# Mutating a nanobody against VirB7

The target is VirB7, a putative type IV secretion system lipoprotein from Sphingomonas.

Target sequence: MKRSLLALPIAAMLAGCLSTPPPPPAPYRAIGTEPFWNLLIDEHHITFTQMDGQPVQQPTPRPINGIAGEIYQTPRIHVNIVHSRSCSDGMSDRVYPDTVQVDVDGRRFNGCGGL

Starting nanobody, numbered sequentially along the chain: EVQLLESGGGEVQPGGSLRLSCAASGFTVIILATSWYRQAPGKQREWVSTIVLIGKISYAESVKGRFTISRDNAKNTLYLQMSSLRAEDTAVYYCAAMAEELDEDGPGSKIIGFYWGQGTLVTVKP

Predicted complex (target, then binder):
């Protein structure tokens, strides 16, 4: 086996691991209406925003995956995502794939997500 | 962005009536919901009533049966008809909106914002 053949297989294997990082996943979004709120989960932060008051932001933890969905737990924000495949925001004709519960500082908010 | 301009506040006797208006303007948005909020002196701002895009209406328990929310889509105007007014209804009333900004070619799913008017004072004399 020649030196060039040995280098090619090794480099190809290593280059395949590091040459192109995957794009970041799209942010996850949820909303609710009584009261109005929205939630954004990206790689770095979970952000909860209400119509009135300051946003609450926490570092995004590794989710806990279940059969029916995901759970995110932080000191101030707990998110429970259920892949119900049908959720109405009650404002529009949109159909959301997920039913979402958010607990923020001991208060519960219900809504839809996944669009 | 959405701009909200309230009017119709003033003084009224107990048991009286008043109609608030909120003119909405702005470019290229879908308004998902419009609401009235109020803030009495020394108190937290509280929700009063909402009408959503598809027309569903809801009220806070404290105003149910006395206040009526409506909208005129031709005028882009939200109304709050207040009846049987009480001293505890004295507050600054705010128009608020939850709106989604549209992308150039259609609805954007990315930006949902909350917008506030400047408020209009309602005083119910003791």

Every structure, and the direction of every change in binding, is a computed prediction that no measurement has confirmed.

## Trial 1: F114L and Y115H

Problem: How does the starting design respond to F114L and Y115H, at the end of CDR3?

Solution: The variant ranks far lower, and the start remains the incumbent. Binder F114 rests against target F36, W37, N38, T49, Q50 and M51, whereas Y115 has no lasting contact. The variant cannot be placed reliably on the target. Losing the broad phenyl ring is the likelier cause, though neither mutation is tested alone.

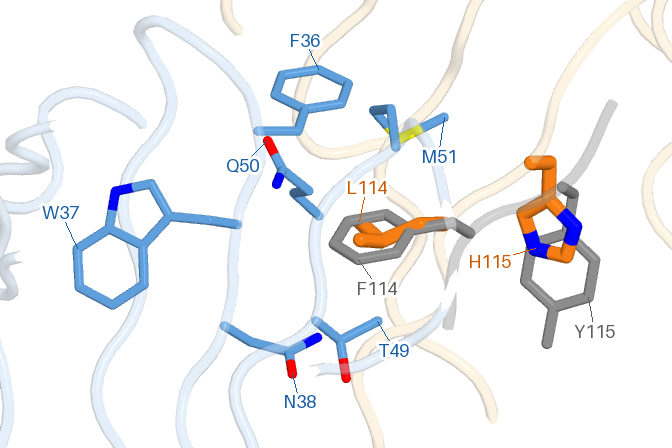
F114L and Y115H, with old side chains in gray, new ones in orange, and target F36, W37, N38, T49, Q50 and M51 in blue. Throughout, dashed lines are the polar contacts of just the one model drawn; the text goes by what most predictions agree on, which may be fewer bonds.

## Trial 2: A33I and K110D

Problem: What happens with A33I in CDR1 and K110D in CDR3?

Solution: The pair ranks much lower and is dropped. In the incumbent, A33 touches target F36, and the backbone of K110 hydrogen-bonds to target R29. The variant has no dependable pose. Isoleucine may crowd the target's ring, or the charge reversal may disturb CDR3.

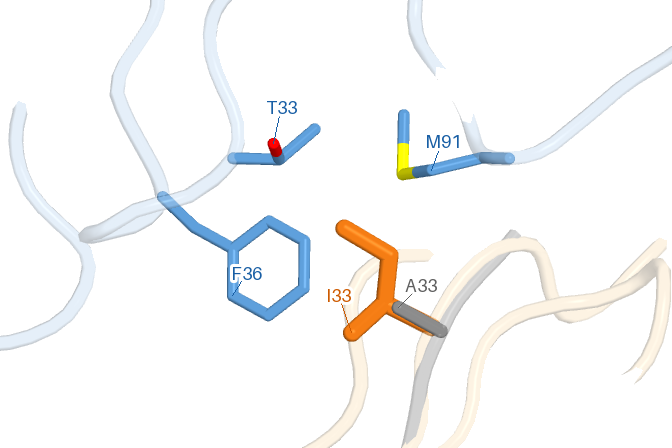
A33I near target T33, F36 and M91, with the variant laid onto the earlier design's pose.

## Trial 3: L53F

Problem: What does L53F, adding an aromatic ring to CDR2, do?

Solution: It ranks lower, so leucine stays. L53 grazes target M91 and S92, and the new ring grazes only M91. Elsewhere, binder S35 and Y37 gain contacts with target F36, and W47 with target E34, while binder T50 leaves F36 and M98 leaves target I31. The ring seems to shift the interface without adding useful packing of its own.

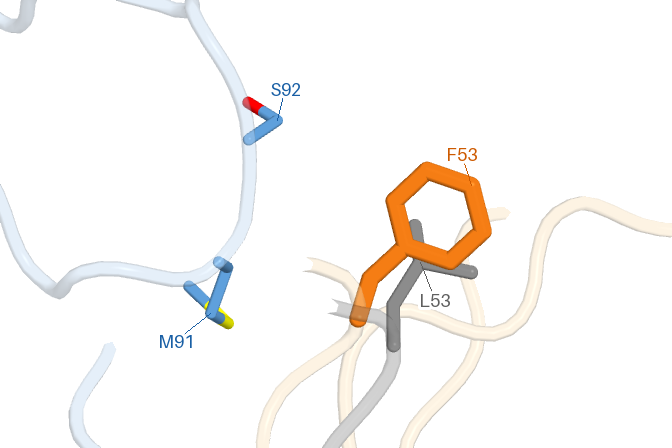
L53F beside target M91 and S92.

## Trial 4: L32Y and E100T

Problem: How do L32Y in CDR1 and E100T in CDR3 fare together?

Solution: They rank far below the incumbent, which stands. Binder L32 lies against target M91, and E100 forms a salt bridge with target R94. No trustworthy pose emerges for the variant. Threonine cannot supply the charge, and tyrosine may fit poorly beside the methionine, so either could be responsible.

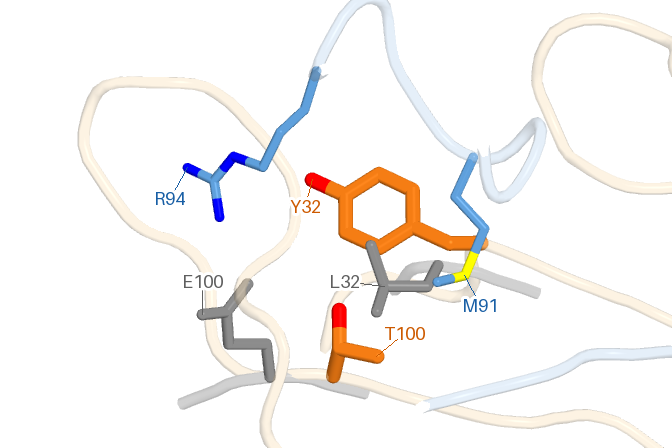
L32Y and E100T with target M91 and R94.

## Trial 5: S109D and I111V

Problem: Where do the CDR3 mutations S109D and I111V place the design?

Solution: It ranks lower, and neither is kept. Position 109 loses a faint contact with target R29, while position 111 acquires one. The aspartate forms no salt bridge with that arginine, and such marginal changes do not explain the drop.

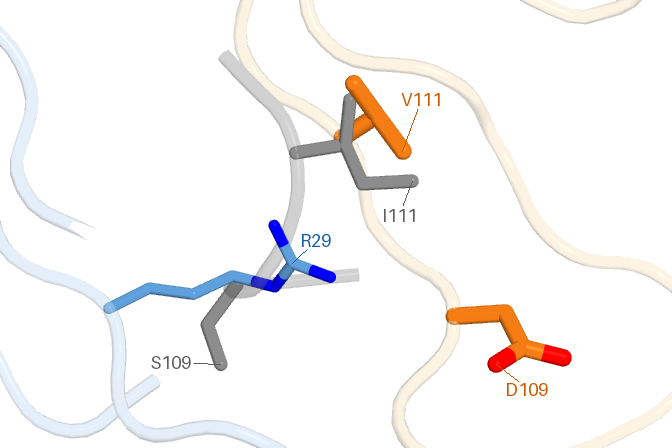
S109D and I111V near target R29, with the old binder laid onto the new pose.

## Trial 6: G106Y

Problem: What follows when G106Y puts a large side chain in CDR3?

Solution: The variant ranks far higher and becomes the incumbent. Glycine has no stable contact, but tyrosine lies along target P24, P25, A26 and P27. Aromatic rings pack well against prolines, which probably underlies the gain. Binder D103 also picks up a salt bridge with target R29.

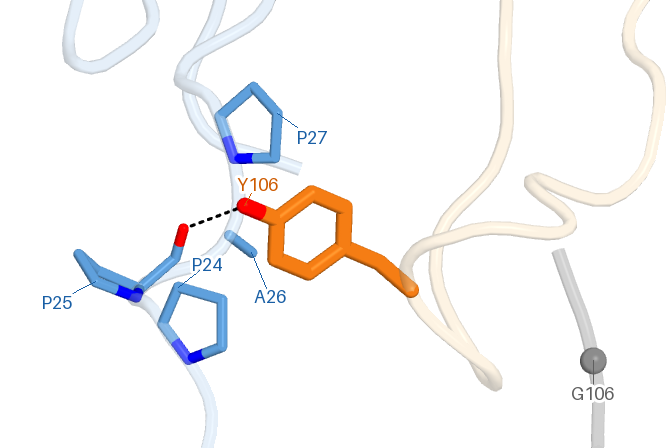
G106Y with target P24, P25, A26 and P27, the old binder laid onto the new pose.

## Trial 7: I111V

Problem: What does I111V do alone in the new incumbent's CDR3?

Solution: It ranks about the same and is not adopted. Either side chain only brushes target R29, although binder I112 loses a backbone hydrogen bond to target N38. This points to S109D as the liability in trial 5, with the caveat that the background differs.

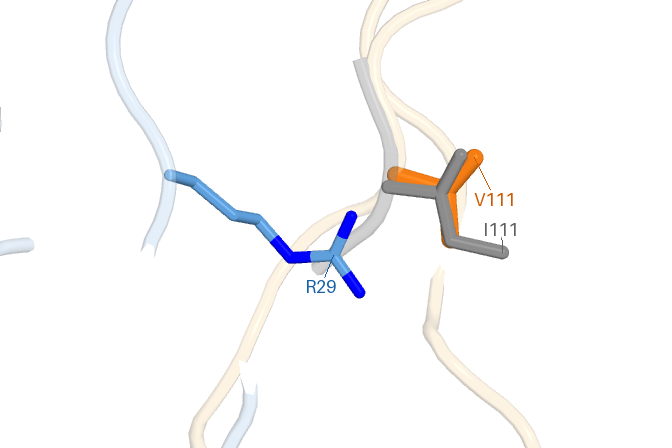
I111V beside target R29.

## Trial 8: V52T

Problem: How does V52T, swapping a methyl for a hydroxyl in CDR2, compare?

Solution: Threonine ranks lower, and valine is retained. Both residues sit against target M91, so no lost contact accounts for the result. A polar hydroxyl plausibly suits the greasy methionine less well.

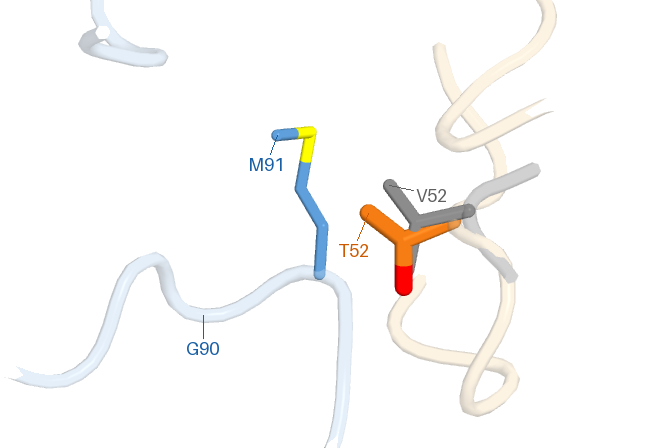
V52T with target G90 and M91.

## Trial 9: L53G and F114I

Problem: What comes of combining L53G in CDR2 with F114I in CDR3?

Solution: The combination ranks far lower and is discarded. In this incumbent, L53 shares a backbone hydrogen bond with target M91, and F114 still covers the patch around target F36 and M51. The variant has no reliable placement. Glycine may loosen CDR2, and removing the ring at 114 again accompanies a steep fall, but the effects cannot be separated.

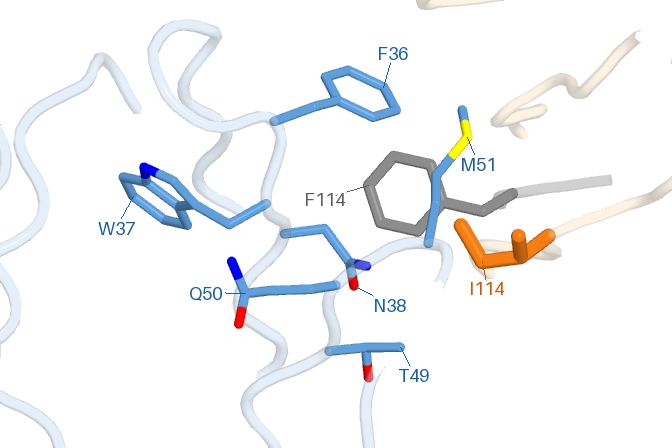
F114I among target F36, W37, N38, T49, Q50 and M51.

## Trial 10: A33N and I111G

Problem: How does the design rank with A33N in CDR1 and I111G in CDR3?

Solution: It ranks higher, and both mutations carry forward. Asparagine keeps alanine's contact with target F36 and also reaches target M91. Glycine, like isoleucine, only skims target R29. Binder Y106 leaves target A26 but gains packing and a hydrogen bond with target D42. The longer reach at 33, a more flexible CDR3, or both may help.

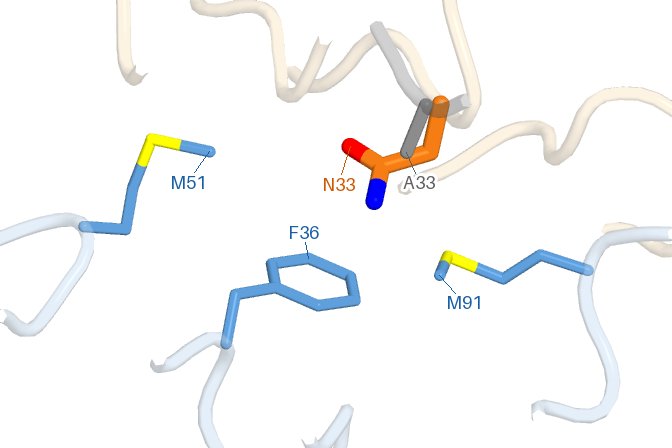
A33N near target F36, M51 and M91.

## Trial 11: E100Q

Problem: What is the effect of E100Q, which keeps this CDR3 residue's shape but removes its charge?

Solution: The design ranks much lower, so glutamate stays. Its packing and salt bridge with target R94 give way to a hydrogen bond. Binder S109 gains a backbone hydrogen bond to target R29, but D103 loses its salt bridge there, and Y106 loses target P27 and its hydrogen bond to D42. The charge appears to help position the whole loop.

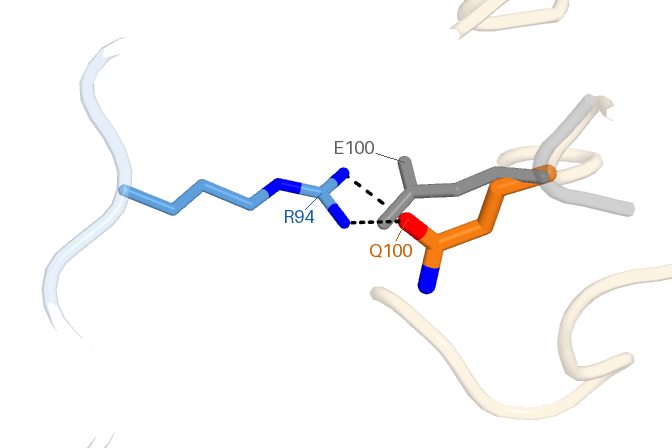
E100Q beside target R94.

## Trial 12: D105R and K110P

Problem: What do D105R and K110P, both in CDR3, bring?

Solution: Together they rank higher and give a new incumbent. D105 has no persistent contact, while arginine lightly touches target P24, L40 and D42. Proline preserves the backbone hydrogen bond from 110 to target R29. Binder S109 gains its own backbone bond to R29 and settles against target P27. Proline may stiffen a useful loop shape, or arginine may suit the nearby acid.

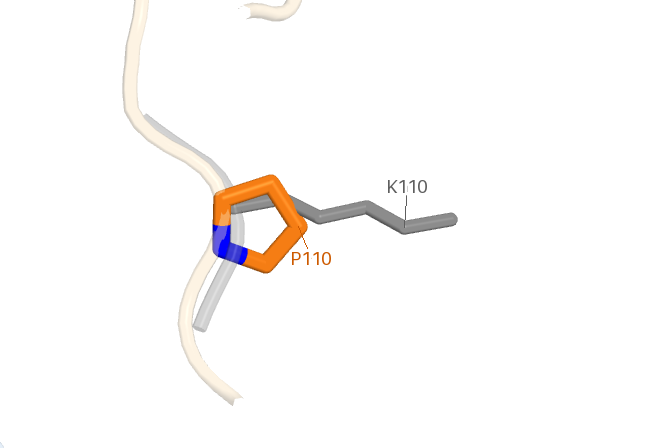
K110P, with no target residue close enough to be drawn.

## Trial 13: N33G and S109T

Problem: Where does a variant with N33G in CDR1 and S109T in CDR3 land?

Solution: It ranks lower, leaving the incumbent in place. Glycine loses target M91 and scarcely meets F36. Threonine retains a hydrogen bond to target R29 but loses serine's backbone bond to it and the contact with target P27. Binder Y106 also slips off target P24. New contacts from binder V52 to target F36 and binder A96 to target M51 apparently do not compensate.

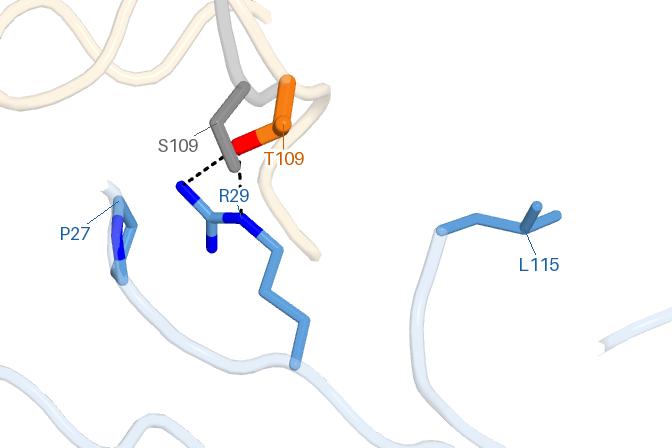
S109T with target P27, R29 and L115.

## Trial 14: Y106R

Problem: How does Y106R, exchanging a CDR3 ring for a positive charge, fare?

Solution: Arginine ranks lower, and tyrosine remains. The new residue forms a salt bridge with target D42 and touches target P27 and L40, but loses P24 and sits near the positive target R29. Binder S109 also loses P27. Repulsion and poorer proline packing probably outweigh the salt bridge.

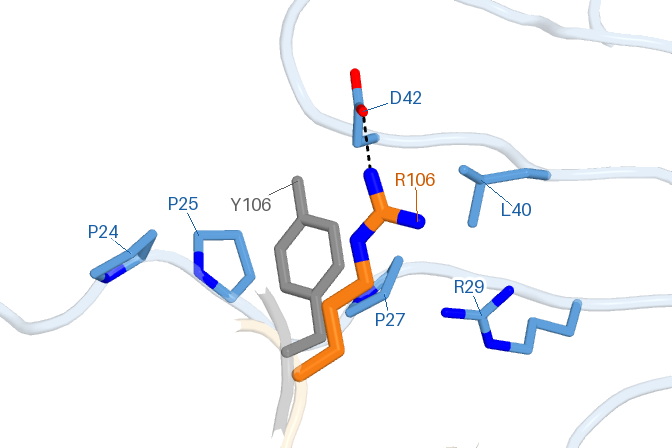
Y106R among target P24, P25, P27, R29, L40 and D42.

## Trial 15: Y106T and P110T

Problem: What results from placing threonines in CDR3 through Y106T and P110T?

Solution: The variant ranks far lower and is set aside. T106 holds none of tyrosine's contacts with target P24, P27 and D42. T110 keeps the backbone bond to target R29, yet binder S109 lets go of both P27 and R29. Threonine seems too short at 106, and losing proline may relax the loop.

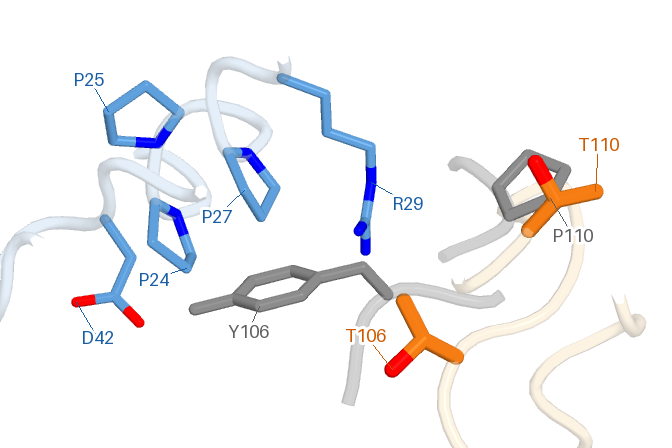
Y106T and P110T with target P24, P25, P27, R29 and D42.

## The final design: A33N, D105R, G106Y, K110P and I111G

The best design is the incumbent from trial 12. It ranks far higher than the start, and its interface is predicted with confidence.

Final sequence: EVQLLESGGGEVQPGGSLRLSCAASGFTVIILNTSWYRQAPGKQREWVSTIVLIGKISYAESVKGRFTISRDNAKNTLYLQMSSLRAEDTAVYYCAAMAEELDERYPGSPGIGFYWGQGTLVTVKP

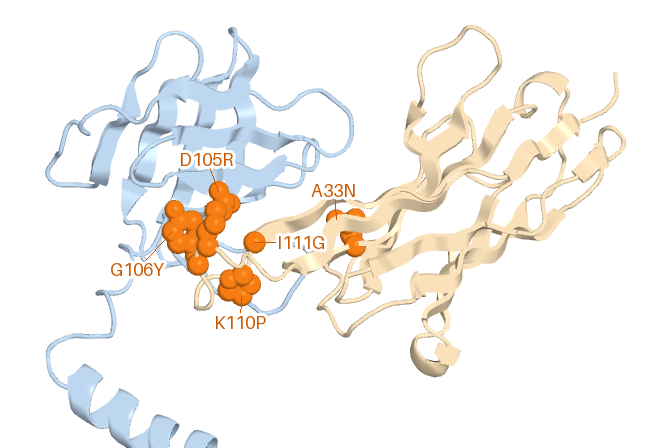
The whole final complex, with the target in pale blue, the binder in pale orange and side chains that differ from the start as orange spheres.

## What does this target want from a binder?

The predictions favor largely nonpolar cover for target I31, F36, M51 and M91, supplied by binder L32, Y37, V52, I54, M98, I112, F114 and W116. N33 fits here too, though it is tested only alongside another mutation. The CDR2 backbone hydrogen-bonds to target M91, and framework R45 pairs with target D52.

In CDR3, the clearest preferences are tyrosine at 106, against the target's prolines and D42, and a negative charge at 100, facing target R94. The best models also hold target R29 through binder D103, S109 and the backbone of P110.

The predictions disfavor neutralizing binder position 100, threonine at 52, phenylalanine at 53 and arginine at 106. Paired mutations also argue, less firmly, against shortening 106, replacing S109 or removing the aromatic ring at 114.